Side-chain preferences of an antibody Fv modelled against a bacterial acyl carrier protein

The target was a bacterial acyl carrier protein with the sequence: MSEAAVSTLIPDIKEILAQHGRFPVENLSGADDLYNAGLTSLATVAVMLALEDKFNVEFPDTMIGRRTFRSMESIAEAITQLAA

The starting antibody Fv had the sequence: VH: QVQLVESGGGVVRPGRSLRLSCAASGFTLSEPIMNWVRQAPGKGLEWVAYIFGTAGNTYYRDSVKGRFTISRDDSKNTLYLQMNSLRTEDTAVYYCARISVQLDPRSGLRAYMAVWGLGTTVTVSS VL: DIVMTQSPLSLSVTPGEPASISCRSSQSLLKSNGNTRLDWYLQKPGHSPQLLIYLVSNRFSGVPDRFSGSGSGTEYTLKISRVEAEDVGVYYCMQRRQPPYTFGQGTKLEIK

This is the structural model for those sequences.
């Protein structure tokens, strides 16, 4: 069984953003700021719930905010921490 | 191939400092949660600290807080443990170890600590 | 801190016979998402620890199926259905429910 790096989660996160984020995601890189790209506060909640379902994690209130959801990389880091 | 190699151990007197290194190959050190775990002679395993994320979030066991600093140099793909104010009870073999994740379609994200270095020995004696 | 207590601390087994190692935690290792953060390691003489079982019952890659893990709440068990000479070493349980991560004291397994 090989290591799962944070970067291996990006395709699944991108798919969730495409389904629930309500903005174009095809040309985004892992580090791009999602709010600058069009993610809204309302869509953030929908994305969060979809992430919790997909990865079987639960975001604590202290993680719910722009810092966690700023990029696909920050999302991947947060869900990795929650699974650890 | 994934590998971790520790170095920098030695014999020092109490109160002195030592810096351990853990060279990583086959993966980017900032992506997983990186840990130090130690084992005193004839004793069990004891977790020491971890570092995680691009911002370098850290956590330490209480007995080393304020004395030890975990850090990494991304350009060298190397993890460090700066050990200050060493005590005889810090005598141990020190391992670096990696927590990584696997996405299981049925149960979600699972984590495990499977990659360990060979260890480096620190002896603190007067 | 979550205290992990193993029993027995030493075990001498005839080759081909089963072995069982218990691990008890001072509090539940269950997370709200249903994961129970208990792992098992083997440290063979002169070697680094190696992962056997993660999240109670999942065998890590390359671990023989004679190893199995079970348990919930605060009680966990590692079983070896038929002990082989290569199984000699010290077994540790470890909790990852929360930092500081903590290990049991170890169980030394020897061949009779």
């Amino acid at each position: 069984m090989s290591e799962a790096a944070v970067s291996t989660l990006i395709p699944d996160i991108k798919e969730i953003l495409a389904q629930h984020g309500r903005f174009p995601v095809e040309n985004l890189s892992g580090a791009d700021d999602l709010y600058n790209a069009g993610l809204t506060s309302l869509a953030t909640v929908a994305v969060m719930l979809a992430l919790e379902d997909k990865f079987n994690v639960e975001f604590p209130d202290t993680m719910i905010g722009r810092r966690t959801f700023r990029s696909m990389e920050s999302i991947a880091e947060a869900i990795t921490q929650l699974a650890a | 191939q994934v590998q971790l190699v520790e170095s920098g151990g030695g014999v020092v007197r109490p109160g002195r400092s030592l810096r351990l290194s853990c060279a990583a190959s086959g993966f980017t050190l900032s992506e997983p949660i990186m840990n130090w775990v130690r084992q005193a002679p004839g004793k069990g395993l004891e977790w020491v600290a971890y570092i995680f994320g691009t911002a370098g979030n850290t956590y330490y066991r209480d007995s080393v807080k304020g004395r030890f600093t975990i850090s990494r140099d991304d350009s060298k793909n190397t993890l460090y443990l700066q050990m200050n104010s060493l005590r005889t009870e810090d005598t141990a073999v020190y391992y670096c170890a990696r927590i990584s994740v696997q996405l299981d379609p049925r149960s979600g994200l699972r984590a495990y600590m499977a990659v360990w270095g060979l260890g480096t020995t620190v002896t603190v004696s007067s | 801190d979550i205290v992990m207590t193993q029993s027995p601390l030493s075990l001498s087994v005839t080759p081909g016979e089963p072995a069982s190692i218990s691990c008890r935690s001072s509090q539940s290792l269950l997370k709200s998402n249903g994961n129970t953060r208990l792992d098992w390691y083997l440290q063979k003489p002169g070697h680094s620890p190696q992962l056997l079982i993660y999240l109670v019952s999942n065998r890590f890659s390359g671990v023989p199926d004679r190893f199995s893990g079970s348990g919930s709440g605060t009680e966990y068990t590692l079983k070896i259905s038929r002990v082989e000479a290569e199984d000699v070493g010290v077994y540790y349980c470890m909790q990852r429910r929360q930092p500081p991560y903590t290990f049991g004291q170890g169980t030394k397994l020897e061949i009779k």

The site comprised the target's N-terminal residues from Met1 to Leu9, the stretch from Lys54 to Glu58, and the C-terminal helix leading to Ala84. Heavy CDR-H3 reached all three parts, including a hydrophobic patch formed by target Leu9, Phe55, Ile79 and Ala83. Heavy CDR-H1 lay against target Ala5 and Val6, and CDR-H2 against Glu77 and Gln81, while the light chain formed hydrogen bonds to target Asn56, Glu58 and the C-terminal backbone.

Residues were numbered sequentially along each chain, not by an antibody scheme. All structures, and all judgements of whether binding rose, fell or held, were computed rather than measured. Each mutant was compared with the best design so far, called the template, and a mutation was carried forward only if it improved on that design.

Light Asn33, in CDR-L1, was mutated to Gln. The asparagine had rested against target Asn56 and exchanged hydrogen bonds with it. With this mutation, the predicted association with the target seemed to deteriorate. The mutant could not be placed reliably, so its contacts were uncertain. Glutamine keeps the amide but adds a methylene group, which may have carried it past a closely spaced partner.

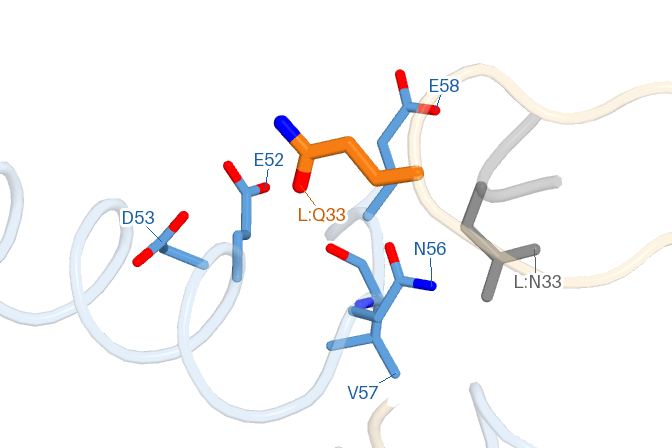
Light Asn33 to Gln is shown with the old side chain in gray, the new one in orange and target residues, including Asn56, Val57 and Glu58, in blue. In every panel, a dashed line is a polar contact in that particular model; some don't hold up in repeat predictions, and the text doesn't count them.

Heavy Val101, in CDR-H3, was mutated to Phe. The valine had touched target Ala4 and Thr80 and shared a backbone hydrogen bond with Ala4. Carrying Phe101, the binder was predicted to attach more firmly, and this mutant became the template. The ring lay across target Ala5, Thr80, Ala83 and Ala84, and heavy Leu109 also reached Thr80, although the contacts with Ala4 were lost. These small target side chains probably left room for a broad ring to cover more nonpolar surface.

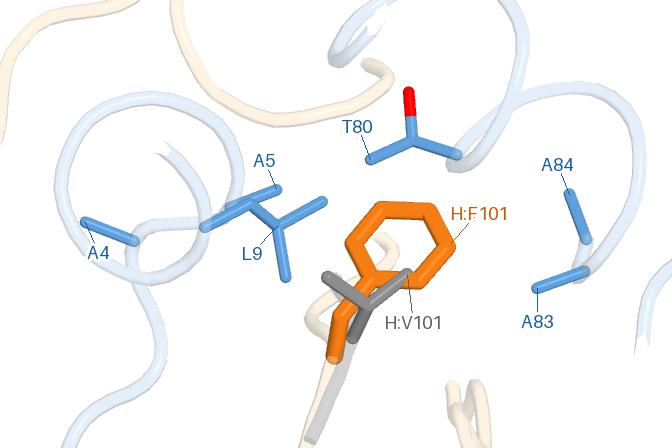
Heavy Val101 to Phe is shown with target Ala4, Ala5, Thr80, Ala83 and Ala84.

Heavy Gln102 to Thr altered the adjacent residue, which had no persistent contact with the target. Its effect on predicted binding was judged neutral, and the template kept Gln102. The threonine only grazed target Glu3 and Ala4, while heavy Phe101 formed a backbone hydrogen bond with Ala4. These small gains were apparently too little to matter.

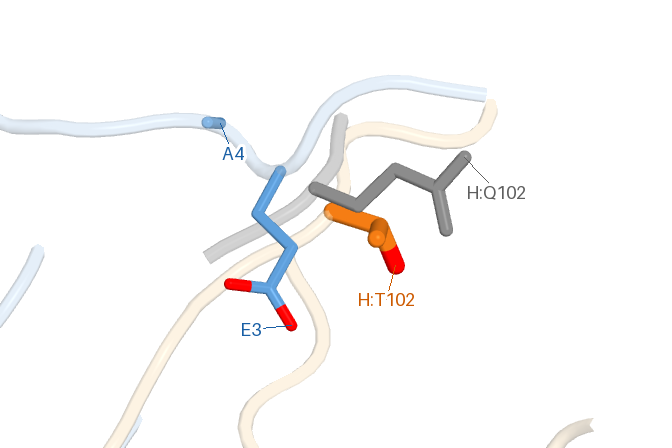
Heavy Gln102 to Thr is shown beside target Glu3 and Ala4.

Heavy Tyr50, in CDR-H2, was mutated to Gly. The tyrosine had made only marginal contact with target Gln81. With glycine there, the modelled association deteriorated sharply. No dependable pose emerged, and so slight a contact could not explain the loss. The ring may have supported the neighbouring binding loops, where glycine would leave a cavity and a looser backbone.

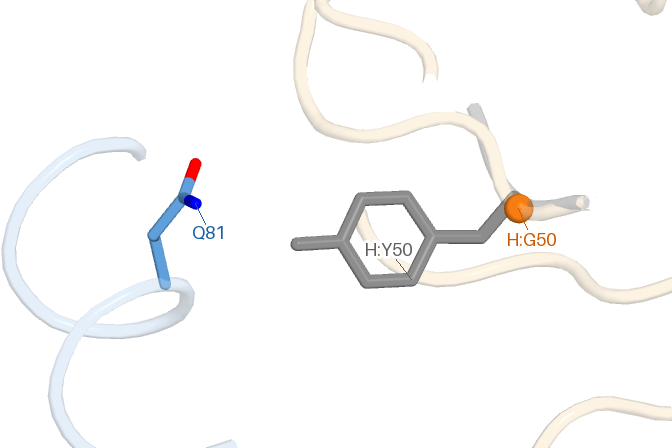
Heavy Tyr50 to Gly is laid onto the template's pose near target Gln81.

Heavy Val115, at the base of CDR-H3, was mutated to Trp. The valine had just brushed target Glu3. Carrying Trp115, the binder was expected to attach far less firmly. Its position on the target was unresolved, but a bulky indole could plausibly have crowded the base of the loop and displaced the residues that met the target.

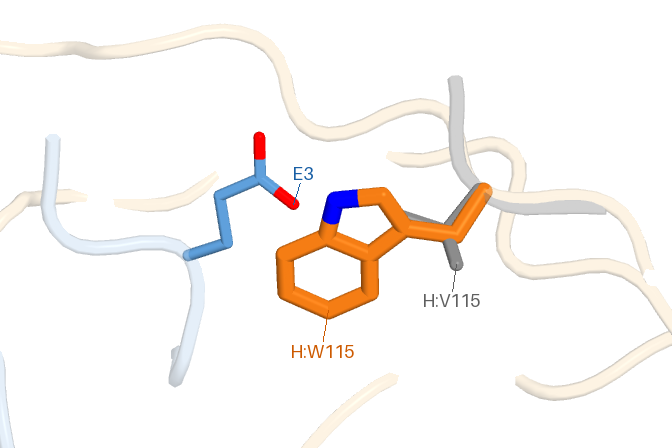
Heavy Val115 to Trp is laid onto the template's pose near target Glu3.

Heavy Leu109, in CDR-H3, was mutated to Val. The leucine had nestled among target Leu9, Phe55, Ile79, Thr80 and Ala83, with a backbone hydrogen bond to Phe55. The computed effect on binding was unfavorable. No trustworthy pose was obtained, though the shorter, β-branched valine presumably filled this hydrophobic patch less completely.

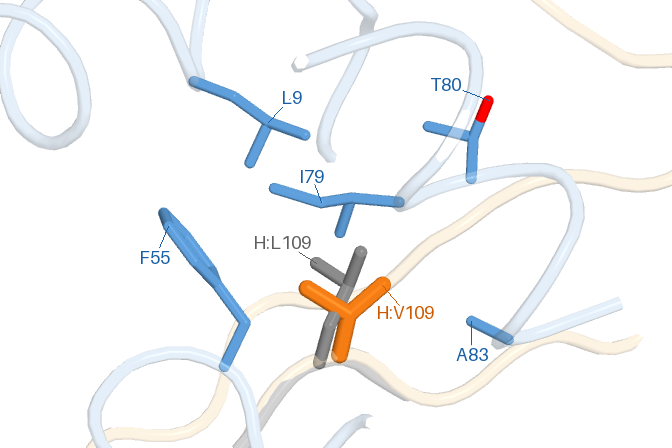
Heavy Leu109 to Val is shown among target Leu9, Phe55, Ile79, Thr80 and Ala83.

Heavy Arg110 to Ile changed a CDR-H3 residue that had no lasting contact with the target. With this mutation, the predicted association seemed to improve, and Ile110 joined Phe101 in the template. The isoleucine did not engage the target either. Elsewhere, heavy Phe101 gained the backbone hydrogen bond to target Ala4 and heavy Gln102 met target Met1, while the backbone of light Asn33 lost its bond to target Asn56. The benefit was probably indirect, perhaps because a β-branched residue steadied the loop.

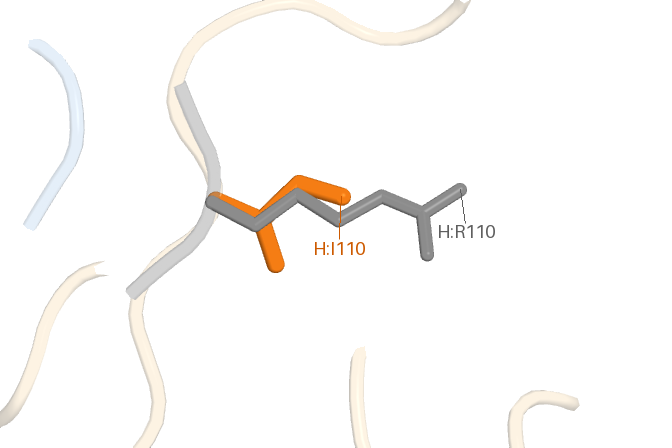
Heavy Arg110 to Ile is shown with no target residue close enough to be drawn.

Heavy Leu109 was mutated to Ser. In the new template, the leucine still occupied the patch around target Phe55 and Ile79. Carrying serine, the binder was predicted to attach much less firmly. The complex could not be modelled with confidence. A small hydroxyl side chain would offer little to a nonpolar surface, which may explain why it fared worse than valine had.

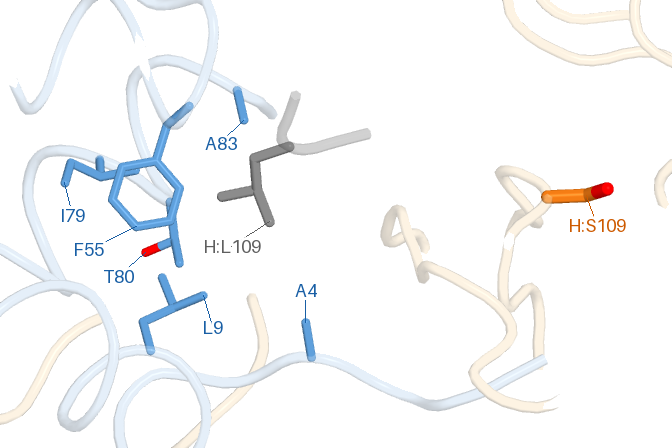
Heavy Leu109 to Ser is laid onto the template's pose among target Leu9, Phe55, Ile79 and Ala83.

Heavy Glu31, in CDR-H1, was mutated to Tyr. The glutamate had lain against target Ala5 and formed hydrogen bonds to the backbone of Val6 and Ser7 and to the Ser7 side chain. The effect on predicted binding was neutral, so Glu31 stayed. The tyrosine leaned on target Val6, heavy Thr54 gained packing against target Glu77, and light Arg37 lost packing against target Ala83. New nonpolar contact seemed roughly to offset the lost hydrogen bonds.

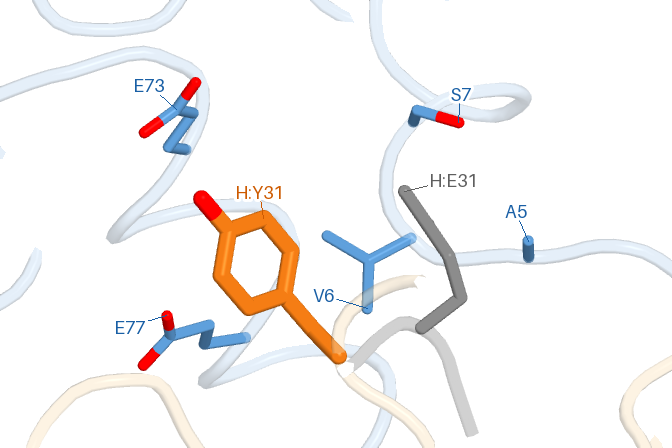
Heavy Glu31 to Tyr is shown with target Ala5, Val6, Ser7, Glu73 and Glu77.

Heavy Tyr112 to Phe removed a hydroxyl from a CDR-H3 residue that, in the template, only skimmed target Met1. With this mutation, the modelled association seemed to hold, and the template was unchanged. The phenylalanine made no sustained contact with the target, suggesting that the hydroxyl had contributed little.

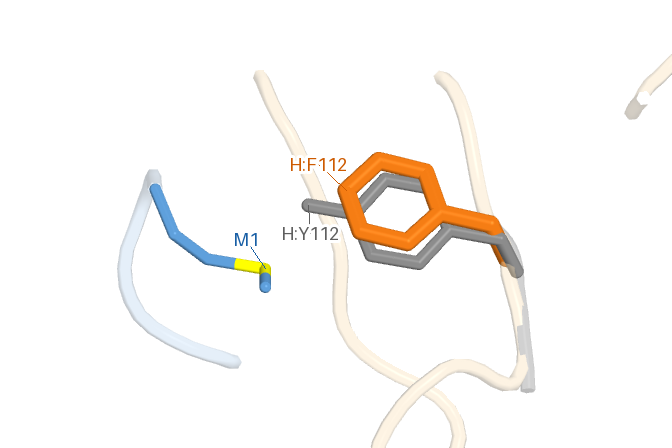
Heavy Tyr112 to Phe is shown near target Met1.

Heavy Leu109 to Val was made again, now alongside Ile110, with the leucine contacting target Leu9, Phe55, Ile79, Thr80 and Ala83 as before. Carrying valine, the binder was expected to attach less firmly. This time the contacts could be read: valine kept the backbone hydrogen bond and still touched Phe55, Ile79 and Ala83, but no longer reached Leu9 or Thr80. Incomplete filling of the patch was therefore the likely cost.

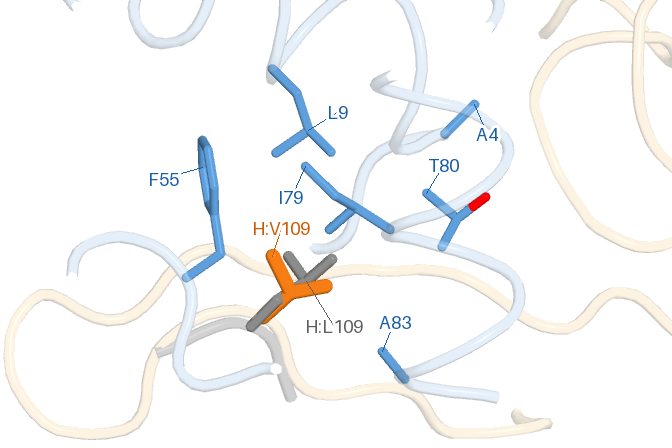
Heavy Leu109 to Val is shown with target Ala4, Leu9, Phe55, Ile79, Thr80 and Ala83.

Light Arg96, in CDR-L3, was mutated to Glu. The arginine had donated a hydrogen bond to the backbone of target Ala84. The computed verdict on binding was unfavorable. The glutamate scarcely reached Ala84, and light Arg37 lost both its bond to target Leu82 and its packing against Ala83, although light Asn33 regained its backbone bond to target Asn56. A carboxylate cannot donate to backbone oxygens and may also have been repelled by the end of the target chain.

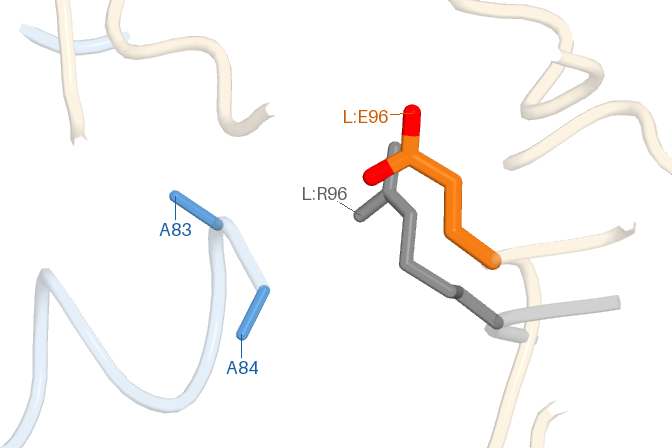
Light Arg96 to Glu is shown beside target Ala83 and Ala84.

Heavy Gly108, in CDR-H3, was mutated to Ala. The glycine had passed lightly over target Lys54, Phe55 and Asn56. With the added methyl group, the predicted association deteriorated greatly. The alanine pressed against target Asn56, while heavy Ser107 lost its hydrogen bond to that residue and heavy Leu109 lost its packing against target Phe55. New backbone bonds from heavy Leu103 to target Ser2 and from light Asn33 to Asn56 did not compensate. Glycine probably allowed a close approach or a turn that seated its neighbours.

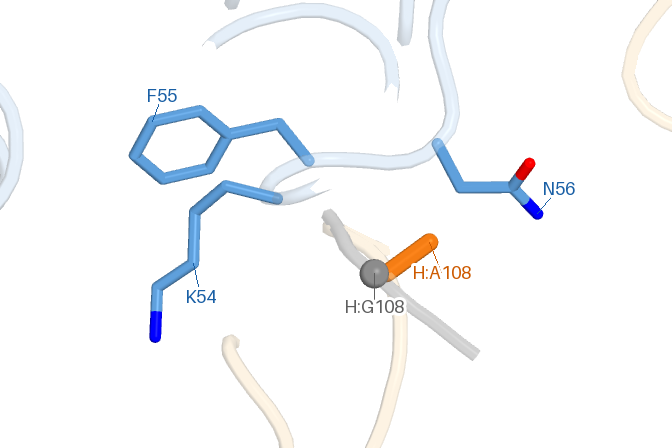
Heavy Gly108 to Ala is shown with target Lys54, Phe55 and Asn56.

Heavy Ser100, in CDR-H3, was mutated to Gly. In the template, the serine had only glancing contact with target Glu3. Carrying Gly100, the binder was predicted to attach far less firmly. No reliable pose was found, and the old contact did not account for the result. Added flexibility just before heavy Phe101 may have unsettled the loop.

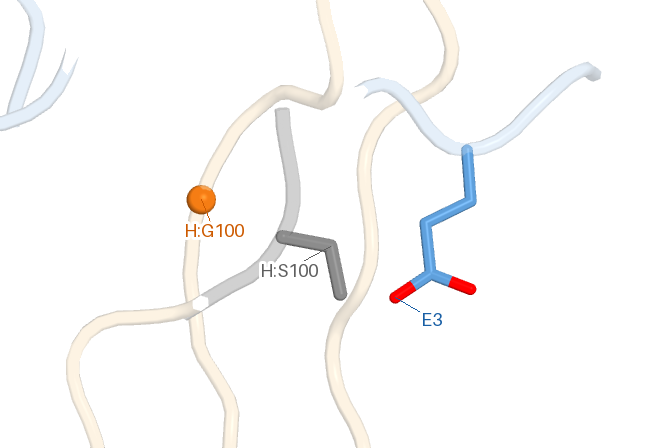
Heavy Ser100 to Gly is laid onto the template's pose near target Glu3.

Heavy Leu109 to Tyr put an aromatic ring where leucine had met target Leu9, Phe55 and the C-terminal helix. The effect on predicted binding was strongly unfavorable. The placement of the mutant remained uncertain, but tyrosine was probably too large, or too polar at its tip. Together with valine and serine, it suggested that the patch selected for size and shape as well as hydrophobicity.

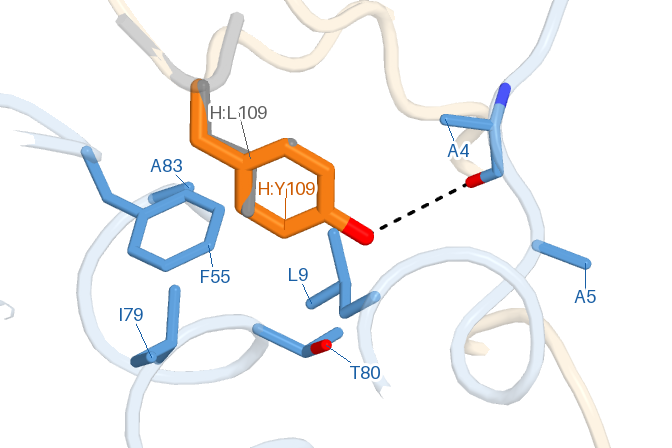
Heavy Leu109 to Tyr is shown among target Leu9, Phe55, Ile79, Thr80 and Ala83.

Heavy Ser107, in CDR-H3, was mutated to Glu. The serine had formed a hydrogen bond to target Asn56 through its own backbone. With glutamate there, the computed association seemed to hold, and Ser107 was retained. The bond persisted, although heavy Gln102 lost contact with target Met1. An interaction made by the main chain presumably depended little on the side chain.

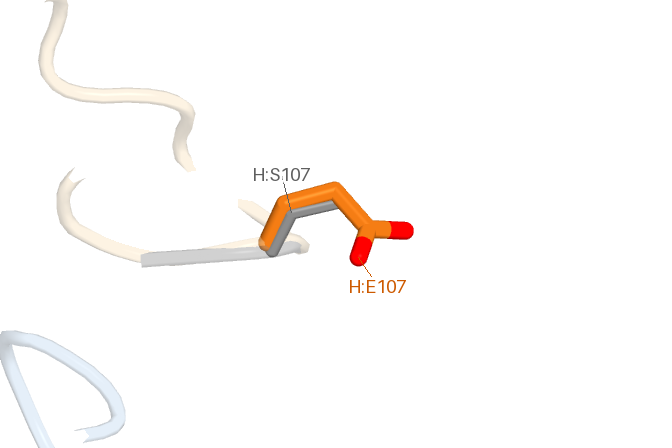
Heavy Ser107 to Glu is shown with no target residue near enough to be drawn.

Heavy Pro32, in CDR-H1, was mutated to Tyr. The proline had made no consistent contact with the target. Carrying Tyr32, the binder was predicted to attach far more firmly, and the mutation was kept. The tyrosine settled against target Ala5, and heavy Glu31 gained a backbone hydrogen bond with target Val6 and packing against Ser7. Heavy Ile99 came to touch target Ala84 as heavy Phe101 left it. Replacing proline probably both supplied a packing surface and freed the loop to pair with the target's backbone.

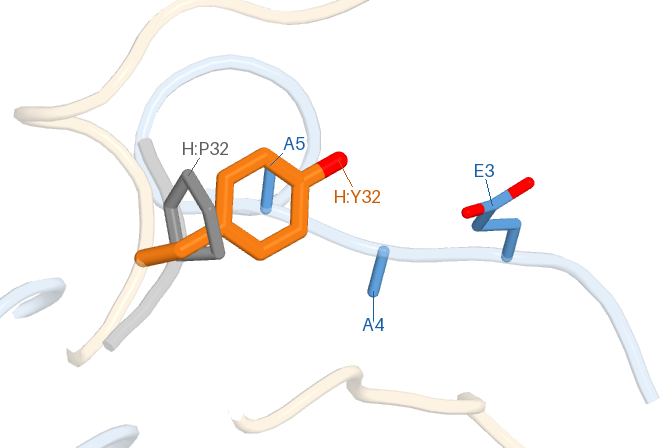
Heavy Pro32 to Tyr is shown with target Glu3, Ala4 and Ala5.

The best design overall combined three heavy-chain mutations: Pro32 to Tyr, Val101 to Phe and Arg110 to Ile. Its predicted binding was far better than that of the starting design, and its interface was modelled with confidence.

Its sequence was: VH: QVQLVESGGGVVRPGRSLRLSCAASGFTLSEYIMNWVRQAPGKGLEWVAYIFGTAGNTYYRDSVKGRFTISRDDSKNTLYLQMNSLRTEDTAVYYCARISFQLDPRSGLIAYMAVWGLGTTVTVSS VL: DIVMTQSPLSLSVTPGEPASISCRSSQSLLKSNGNTRLDWYLQKPGHSPQLLIYLVSNRFSGVPDRFSGSGSGTEYTLKISRVEAEDVGVYYCMQRRQPPYTFGQGTKLEIK

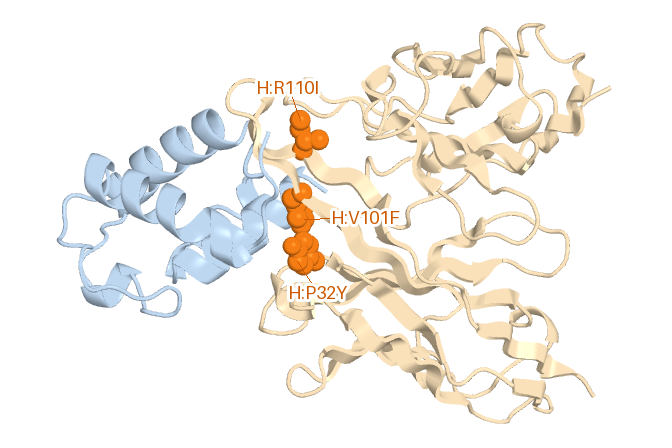
The whole final complex is shown with the target in pale blue, the binder in pale orange and the side chains that differ from the start as orange spheres.

Overall, the predictions favored well-fitted nonpolar side chains surrounded by hydrogen bonds to the target's backbone. Leucine at heavy 109 suited the patch around target Leu9, Phe55 and Ile79 better than the shorter, polar or aromatic replacements tried. Aromatic rings were preferred over the target's alanine-rich surface, with heavy Phe101 on Ala4, Thr80 and Ala83 and heavy Tyr32 on Ala5. In the light chain, they favored the short amide of Asn33 beside target Asn56, and the positively charged donor Arg96 over an acid at the target's C-terminus.

The predictions also depended on residues that made little or no contact and probably shaped the loops. They favored isoleucine over arginine at heavy 110, and disfavored glycine at heavy 50 or 100, tryptophan at heavy 115 and even a methyl group on heavy Gly108. Heavy positions 31, 102, 107 and 112 each tolerated the one substitution tried, without predicted gain.